# Minibinder interactions with an Aureivirga lipocalin family protein

The target was a lipocalin family protein from Aureivirga, possibly a single domain of it.

Target sequence: MKNLFKLLVLIILFTGCSSDDDSNEILDTPPPFSIINTWVVDSQVDGGEEIALNDCNSKYSMEVRGDNTCTVNRYLKNGEGDCINYTSELKWKQNNDGQFHFESDDGYFHAEGILIEDVLFVILFYENEFRRYKMVLN

Starting minibinder: MERRRLFMARLFASLAADLDPEEEEEFARFFREFVESGDNSDEAWERFLEFAREVVRRRRARR

Predicted structure:
């Protein structure tokens, strides 16, 4: 009886002193967001100004997958006003500075990404031109 | 370390339409502090990243 009571008191004190378990404080930090998601365009930025999207190009998306592949879906109006999907297949990696790089096998199409919270800031490079997009989760 | 400076510049260019004047001034201070450290202060870098996260969180809360 006495030894069991002393053990229970010790267990209670030990349980109450779990504050030196650093993992509990680490668990209060939200987990980092992942690039592996389907991203949809929220806005385009050009020259420090947000550019309004139309009902076609607003459907632009990037599907980033865990096998280091990415499908980019672009949506452009043709000469008849139809909204046409163009699909590109890219590979991606994360650089040591935390930036993401996306590139097609032929190098024709590439992108750089910065993930901050649940927003993916993307710069798409095509020839000697580039476009900046703010991408959000679908 | 020039890669971190490029990261900051790219992020500023992408955020510029979203920043209010006080946030632009804060961004400029974080950029200056990092550059003055010779692009070499991990503490300055982490403070910048937390500022960037806070800007994104503020915008999400407004939507």

All structures and effects on binding came from computation, not experiment.

## Helices 1 and 3 against the target's strands

In round 1, the swaps L11F, R53H and R60A were together a large predicted loss for binding. The binder's Leu11 (helix 1) had rested on the target's Ile114, Ile116 and Phe121. On helix 3, Arg53 had touched the target's Glu117, and Arg60 had formed salt bridges with Glu117 and Asp118. The variant could not be placed reliably, and the starting sequence remained the working design.

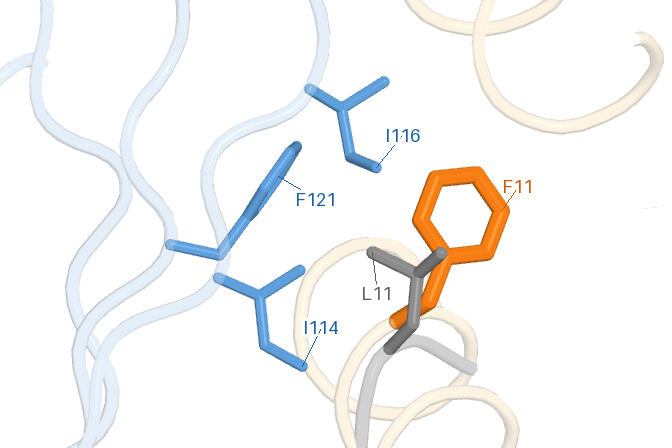
L11F beside the target's Ile114, Ile116 and Phe121, with the old side chain gray, the new one orange and target residues blue. Each close-up shows one of several predicted models, with close polar atoms joined by dashes; only those that persist from model to model count as bonds in the text.

Round 2's variant, carrying R10S, L11Y and R63Q, was a weaker predicted binder than the working design. It sat differently: Ser10 lacked Arg10's hydrogen bond to the target's Gln99, Tyr11 kept only Phe121, and Gln63 gave up the terminal salt bridge to the target's Asp42. Any of these losses could have mattered.

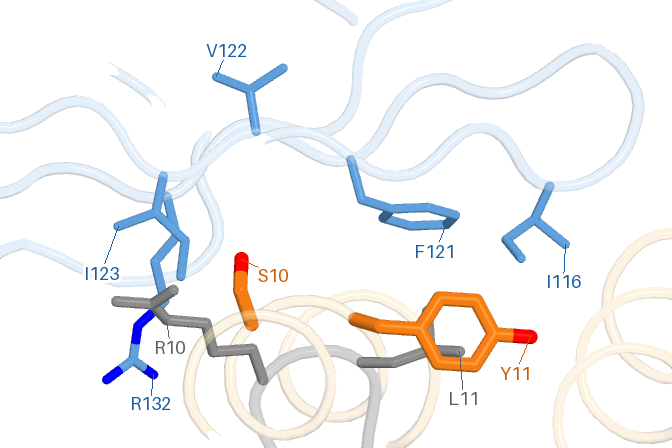
L11Y and R10S near the target's Phe121, Ile123 and Arg132.

When R60M alone was introduced in round 3, predicted binding was greatly weakened, and no dependable complex emerged. Methionine is long but uncharged, so the binder probably missed arginine's attraction to the target's acidic Glu117–Asp118 loop.

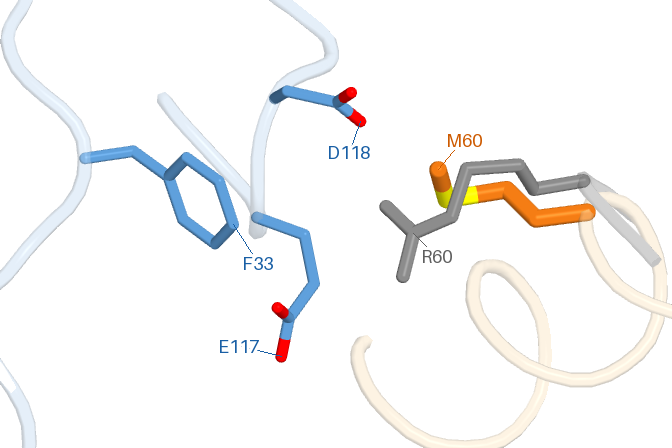
R60M near the target's Glu117 and Asp118.

With A52K in round 4, binding was expected to fall far below that of the working design. Ala52, on binder helix 3, had lain against the target's Ile116, whereas the lysine variant had no credible placement. Burying a charge on this nonpolar surface was the likely cost.

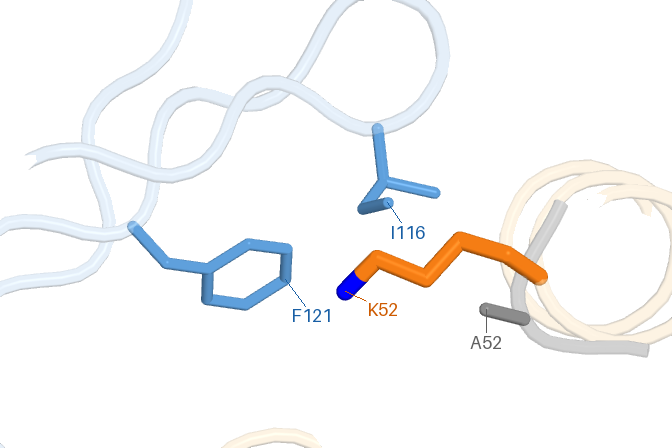
A52K beside the target's Ile116 and Phe121.

Round 5 combined F7H, S14F and V56H, which severely weakened the modelled interaction and left its geometry uncertain. The binder's Phe7 had covered the target's Gln99, Ile114 and Ile116, Ser14 had met Phe121, and Val56 had touched Ile116, Glu117, Val119 and Phe121. Polar histidines may have suited these largely hydrophobic sites poorly, or Phe14 may have crowded its neighbors.

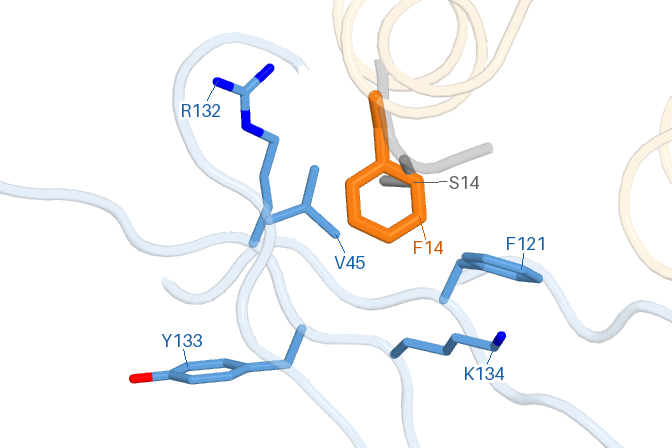
S14F among the target's Val45, Phe121, Arg132 and Lys134.

## Helix 1 from Gln99 to Arg132

In round 6, F7W, R10S and A13E were jointly a predicted gain for binding, and the variant became the working design. The binder shifted, and Trp7 spread over the target's Gln99, Glu112, Gly113, Ile114, Phe121 and Ile123. Ser10 kept only Ile123, while Glu13 stayed against the target's Arg132 and added a hydrogen bond to the Gly48 backbone. The broad indole may have used room vacated by Arg10, although no swap was tested separately.

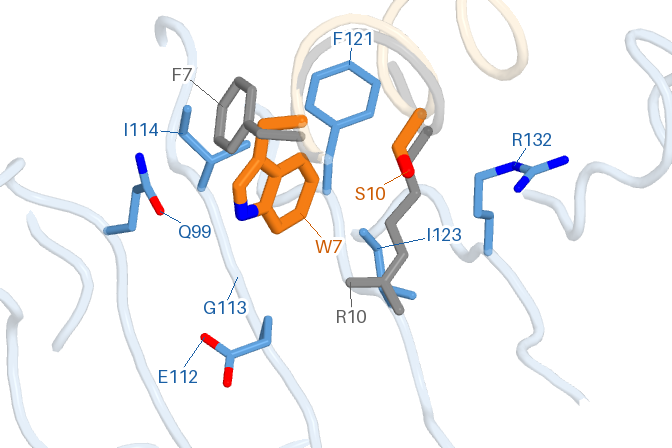
F7W and R10S near the target's Gln99, Ile114, Phe121 and Ile123.

The round 7 variant, with L11F, L49G and R57Y, was predicted to bind far more weakly than the working design and could not be positioned with confidence. It put a ring in place of the binder's Leu11 again, removed Leu49's slight contact with the target's Ile114 and Ile116, and took away the charge pairing Arg57 with Glu117. Glycine may also have destabilized helix 3.

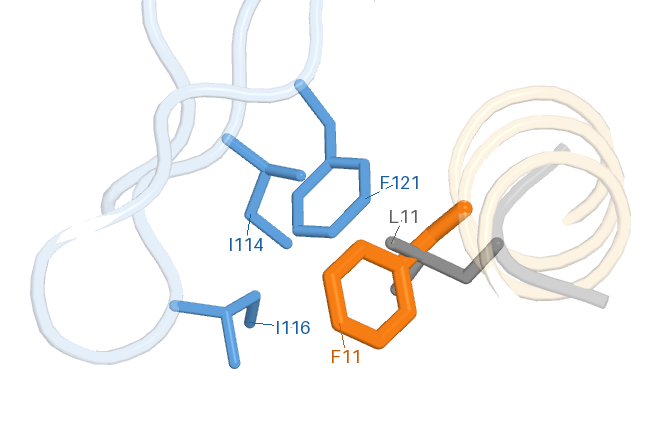
L11F against the target's Ile114, Ile116 and Phe121.

When E13D, E36K and R47M were introduced in round 8, predicted binding was weakened. In a shifted pose, the shorter Asp13 formed a salt bridge with the target's Arg132 but no longer reached Gly47 or the Gly48 backbone. Binder position 36 stayed clear of the target, and Met47 met the target's Leu8. The new contacts apparently did not offset the losses.

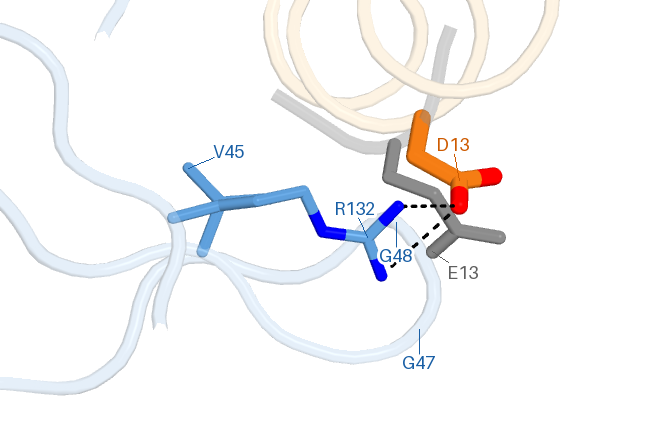
E13D near the target's Gly47, Gly48 and Arg132.

## Helix 3 and the Glu117–Asp118 loop

With E26M, E54D and V56I in round 9, binding was expected to stay level, and the working design was retained. Binder positions 26 and 54 made no lasting contact with the target. Ile56 touched the same target residues as valine had (Ile116, Glu117, Val119 and Phe121), suggesting that either branched hydrophobic side chain fitted.

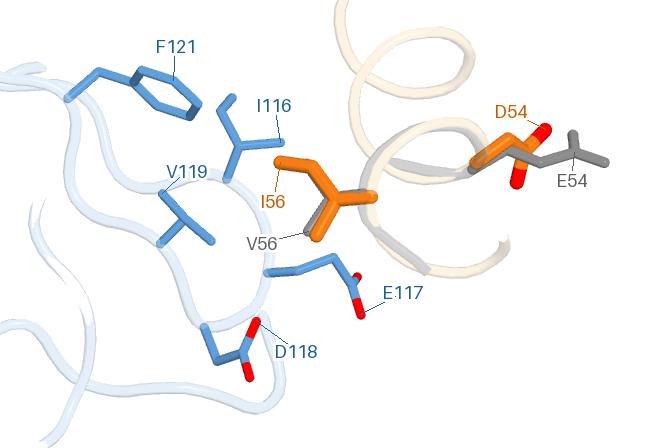
V56I and E54D near the target's Ile116, Glu117, Val119 and Phe121.

Round 10 brought S10Y, E26L and R57F, which greatly weakened the computed interaction. The binder's Tyr10 added the target's Arg132 to its Ile123 contact, and Leu26 remained outside the interface. Phe57, however, lost all contact with the target's Glu117, and the binder moved, breaking Glu13's backbone hydrogen bond. Both the missing charge and the bulk at position 10 were plausible causes.

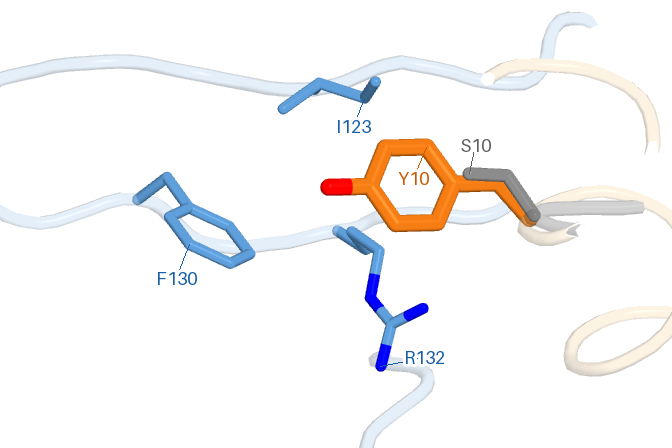
S10Y beside the target's Ile123, Phe130 and Arg132.

In round 11, R60L was a predicted loss for binding. The binder shifted, and Leu60 held no steady contact where arginine had bridged the target's Glu117 and Asp118. As with methionine, a hydrophobic side chain seemed unable to replace the positive charge.

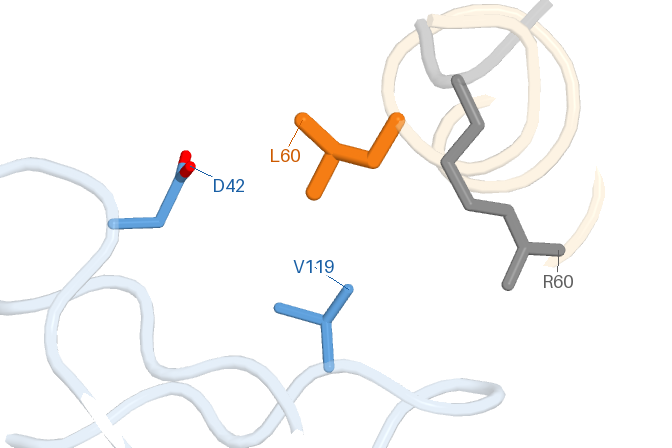
R60L with the target's Asp42 and Val119.

The variant of round 12, bearing L6I, E33T and R53N, was a weaker predicted binder than the working design. Binder positions 6 and 33 had no stable target contacts before or after. Asn53 hydrogen-bonded to the target's Glu117 backbone but lost the Ile116 contact that Arg53 had gained in round 6. The pose also changed, separating the binder's Glu13 from Gly48 and Arg132, which may have outweighed the new bond.

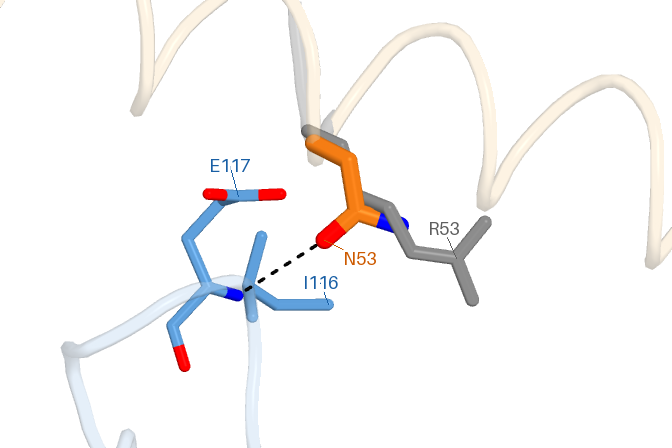
R53N beside the target's Ile116 and Glu117.

## The surface around Phe121

When L11M, A17P and A52M were introduced in round 13, predicted binding improved, and all three entered the working design. The binder's Met52 reached the target's Phe121 as well as Ile116. Met11 kept only Phe121 in this model, and Pro17 grazed the target's Glu50. Methionine at 52 offered lysine's reach without its charge and plausibly filled the interface better, though its contribution was not isolated.

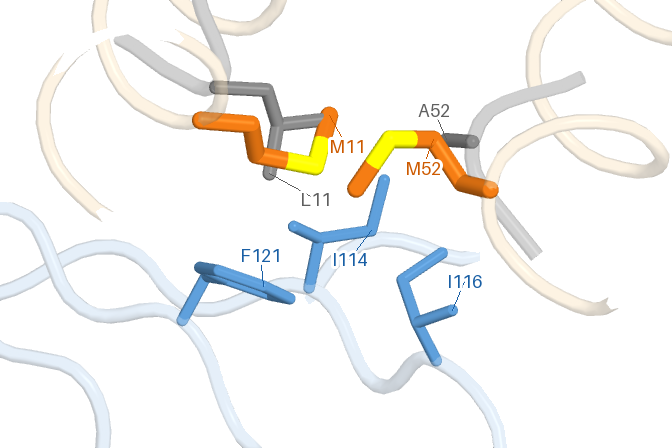
L11M and A52M over the target's Ile114, Ile116 and Phe121.

With S14I alone in round 14, binding was expected to increase, and this swap too was carried forward. The binder's Ser14 had touched only the target's Phe121, whereas isoleucine also met Arg132 and Lys134. It probably filled the space between the ring and the aliphatic stems of those basic residues, with less bulk than round 5's phenylalanine.

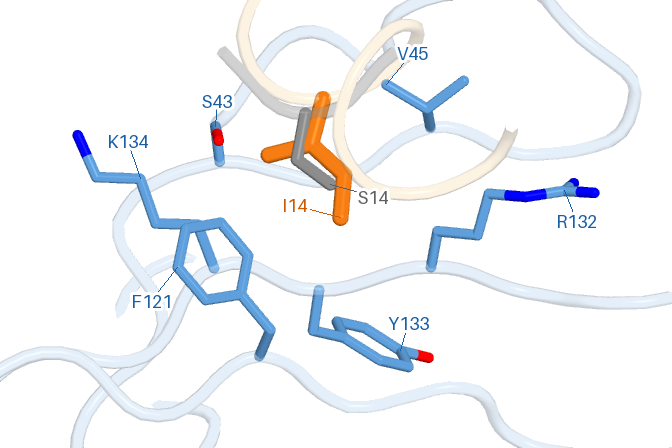
S14I among the target's Phe121, Arg132 and Lys134.

Round 15 combined M11Y, A16E and R62A, which sharply weakened the predicted interaction. In the updated working design, Met11 contacted the target's Ile114, Ile116 and Phe121, and tyrosine lost Ile116. The binder's Glu16 gained a salt bridge to the target's Lys6, while position 62 remained unengaged.

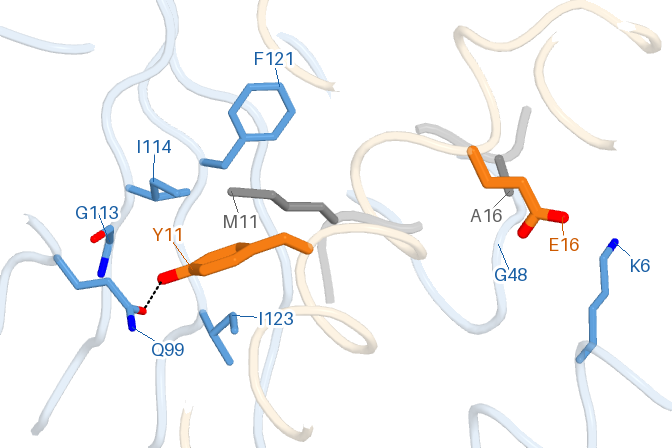
M11Y and A16E with the target's Lys6, Ile114 and Phe121.

In round 16, M11Y by itself was a large predicted loss for binding, enough to account for the preceding result. Tyr11 still touched the target's Ile114, Ile116 and Phe121, so the contacts did not explain the drop. Every variant with a ring at binder position 11 had fared worse, suggesting that the site required a more pliable aliphatic chain.

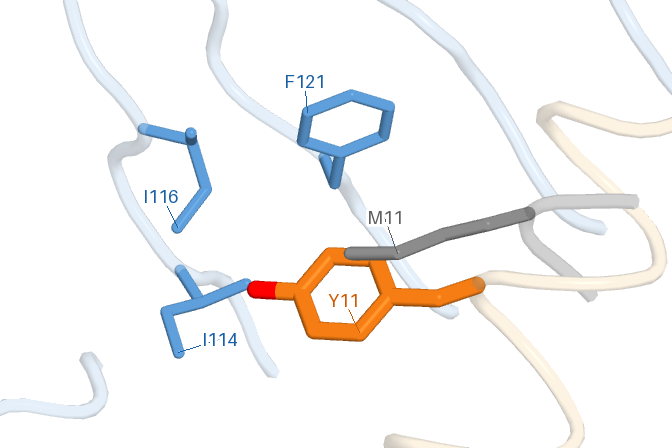
M11Y against the target's Ile114, Ile116 and Phe121.

## The flanks of the interface

Round 17's variant, with W7F, P17M and R53H, was predicted to be a far weaker binder than the working design and yielded no trustworthy complex. The binder's Trp7 had hydrogen-bonded to the target's Gln99 and lain across Glu112–Ile114 and Phe121–Ile123. Phenylalanine is smaller and cannot donate that bond. Pro17 had only brushed the target, but replacing Arg53, beside Ile116 and Glu117, could also have contributed.

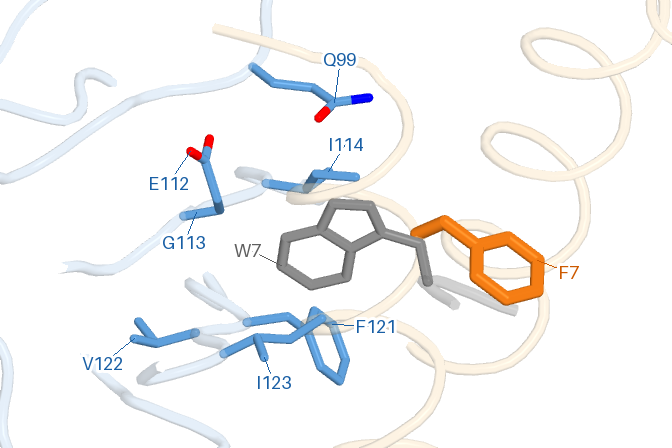
W7F among the target's Gln99, Glu112, Ile114, Phe121 and Ile123.

When S10T, R53E and R57A were introduced in round 18, predicted binding was weakened. The binder's Thr10 preserved the Ile123 contact and the hydrogen bond to the target's Arg132 that Ser10 now made. Glu53, in contrast, placed a negative charge beside the target's Glu117, and Ala57 could not form a salt bridge with it. The altered charges were the likelier cause.

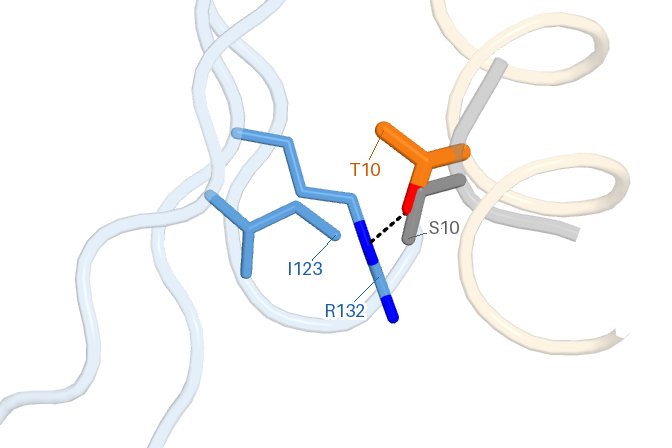
S10T beside the target's Ile123 and Arg132.

With R3E in round 19, binding was expected to stay level, and the working design stood. Arg3, near the start of binder helix 1, had formed a salt bridge with the target's Glu112, which glutamate only skimmed. This peripheral ion pair apparently contributed little.

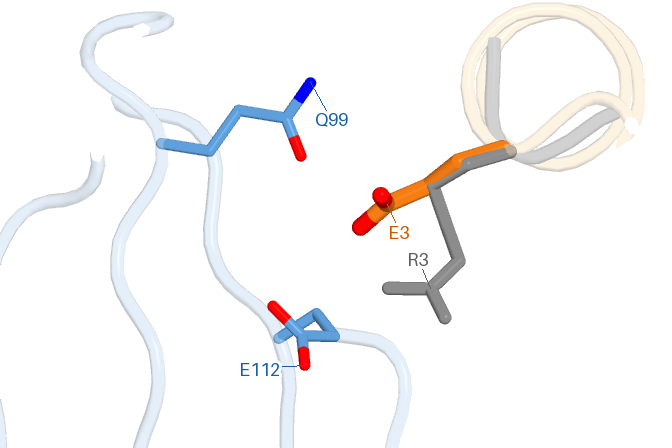
R3E near the target's Gln99 and Glu112.

## The interface as a whole

The best design was that of round 14, carrying F7W, R10S, L11M, A13E, S14I, A17P and A52M. It was predicted to bind far better than the starting sequence, with a confidently modelled interface.

Final minibinder: MERRRLWMASMFEILAPDLDPEEEEEFARFFREFVESGDNSDEAWERFLEFMREVVRRRRARR

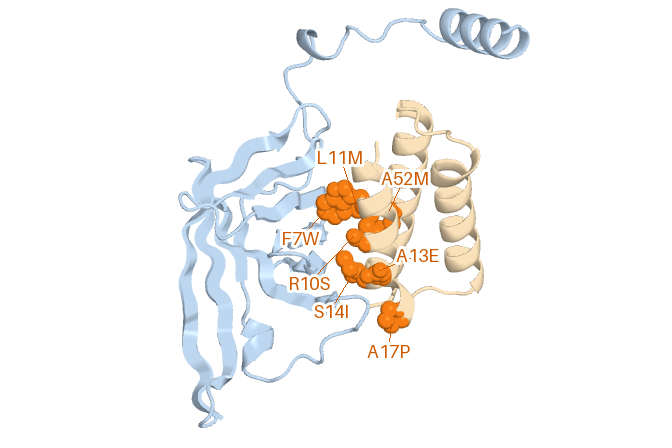
The final complex, with the target pale blue, the binder pale orange and side chains that differ from the start as orange spheres.

The predictions favored hydrophobic coverage of the target's Ile114, Ile116, Phe121 and Ile123. On binder helix 1, this meant tryptophan at 7, which also hydrogen-bonded to the target's Gln99, methionine or leucine at 11, and isoleucine at 14. A small serine at 10 and glutamate at 13 complemented the target's Arg132. Helix 3 completed the cover with methionine at 52 and valine or isoleucine at 56. Of the adopted swaps, only S14I was shown to help on its own.

The models also favored positive charge facing the target's Glu117–Asp118 loop, most clearly the binder's Arg60 and, on evidence from combined swaps, Arg53 and Arg57. The charge at binder position 3 mattered little. The changes to avoid were aromatic rings at 11, lysine at 52, and uncharged or acidic replacements for the arginines facing that loop.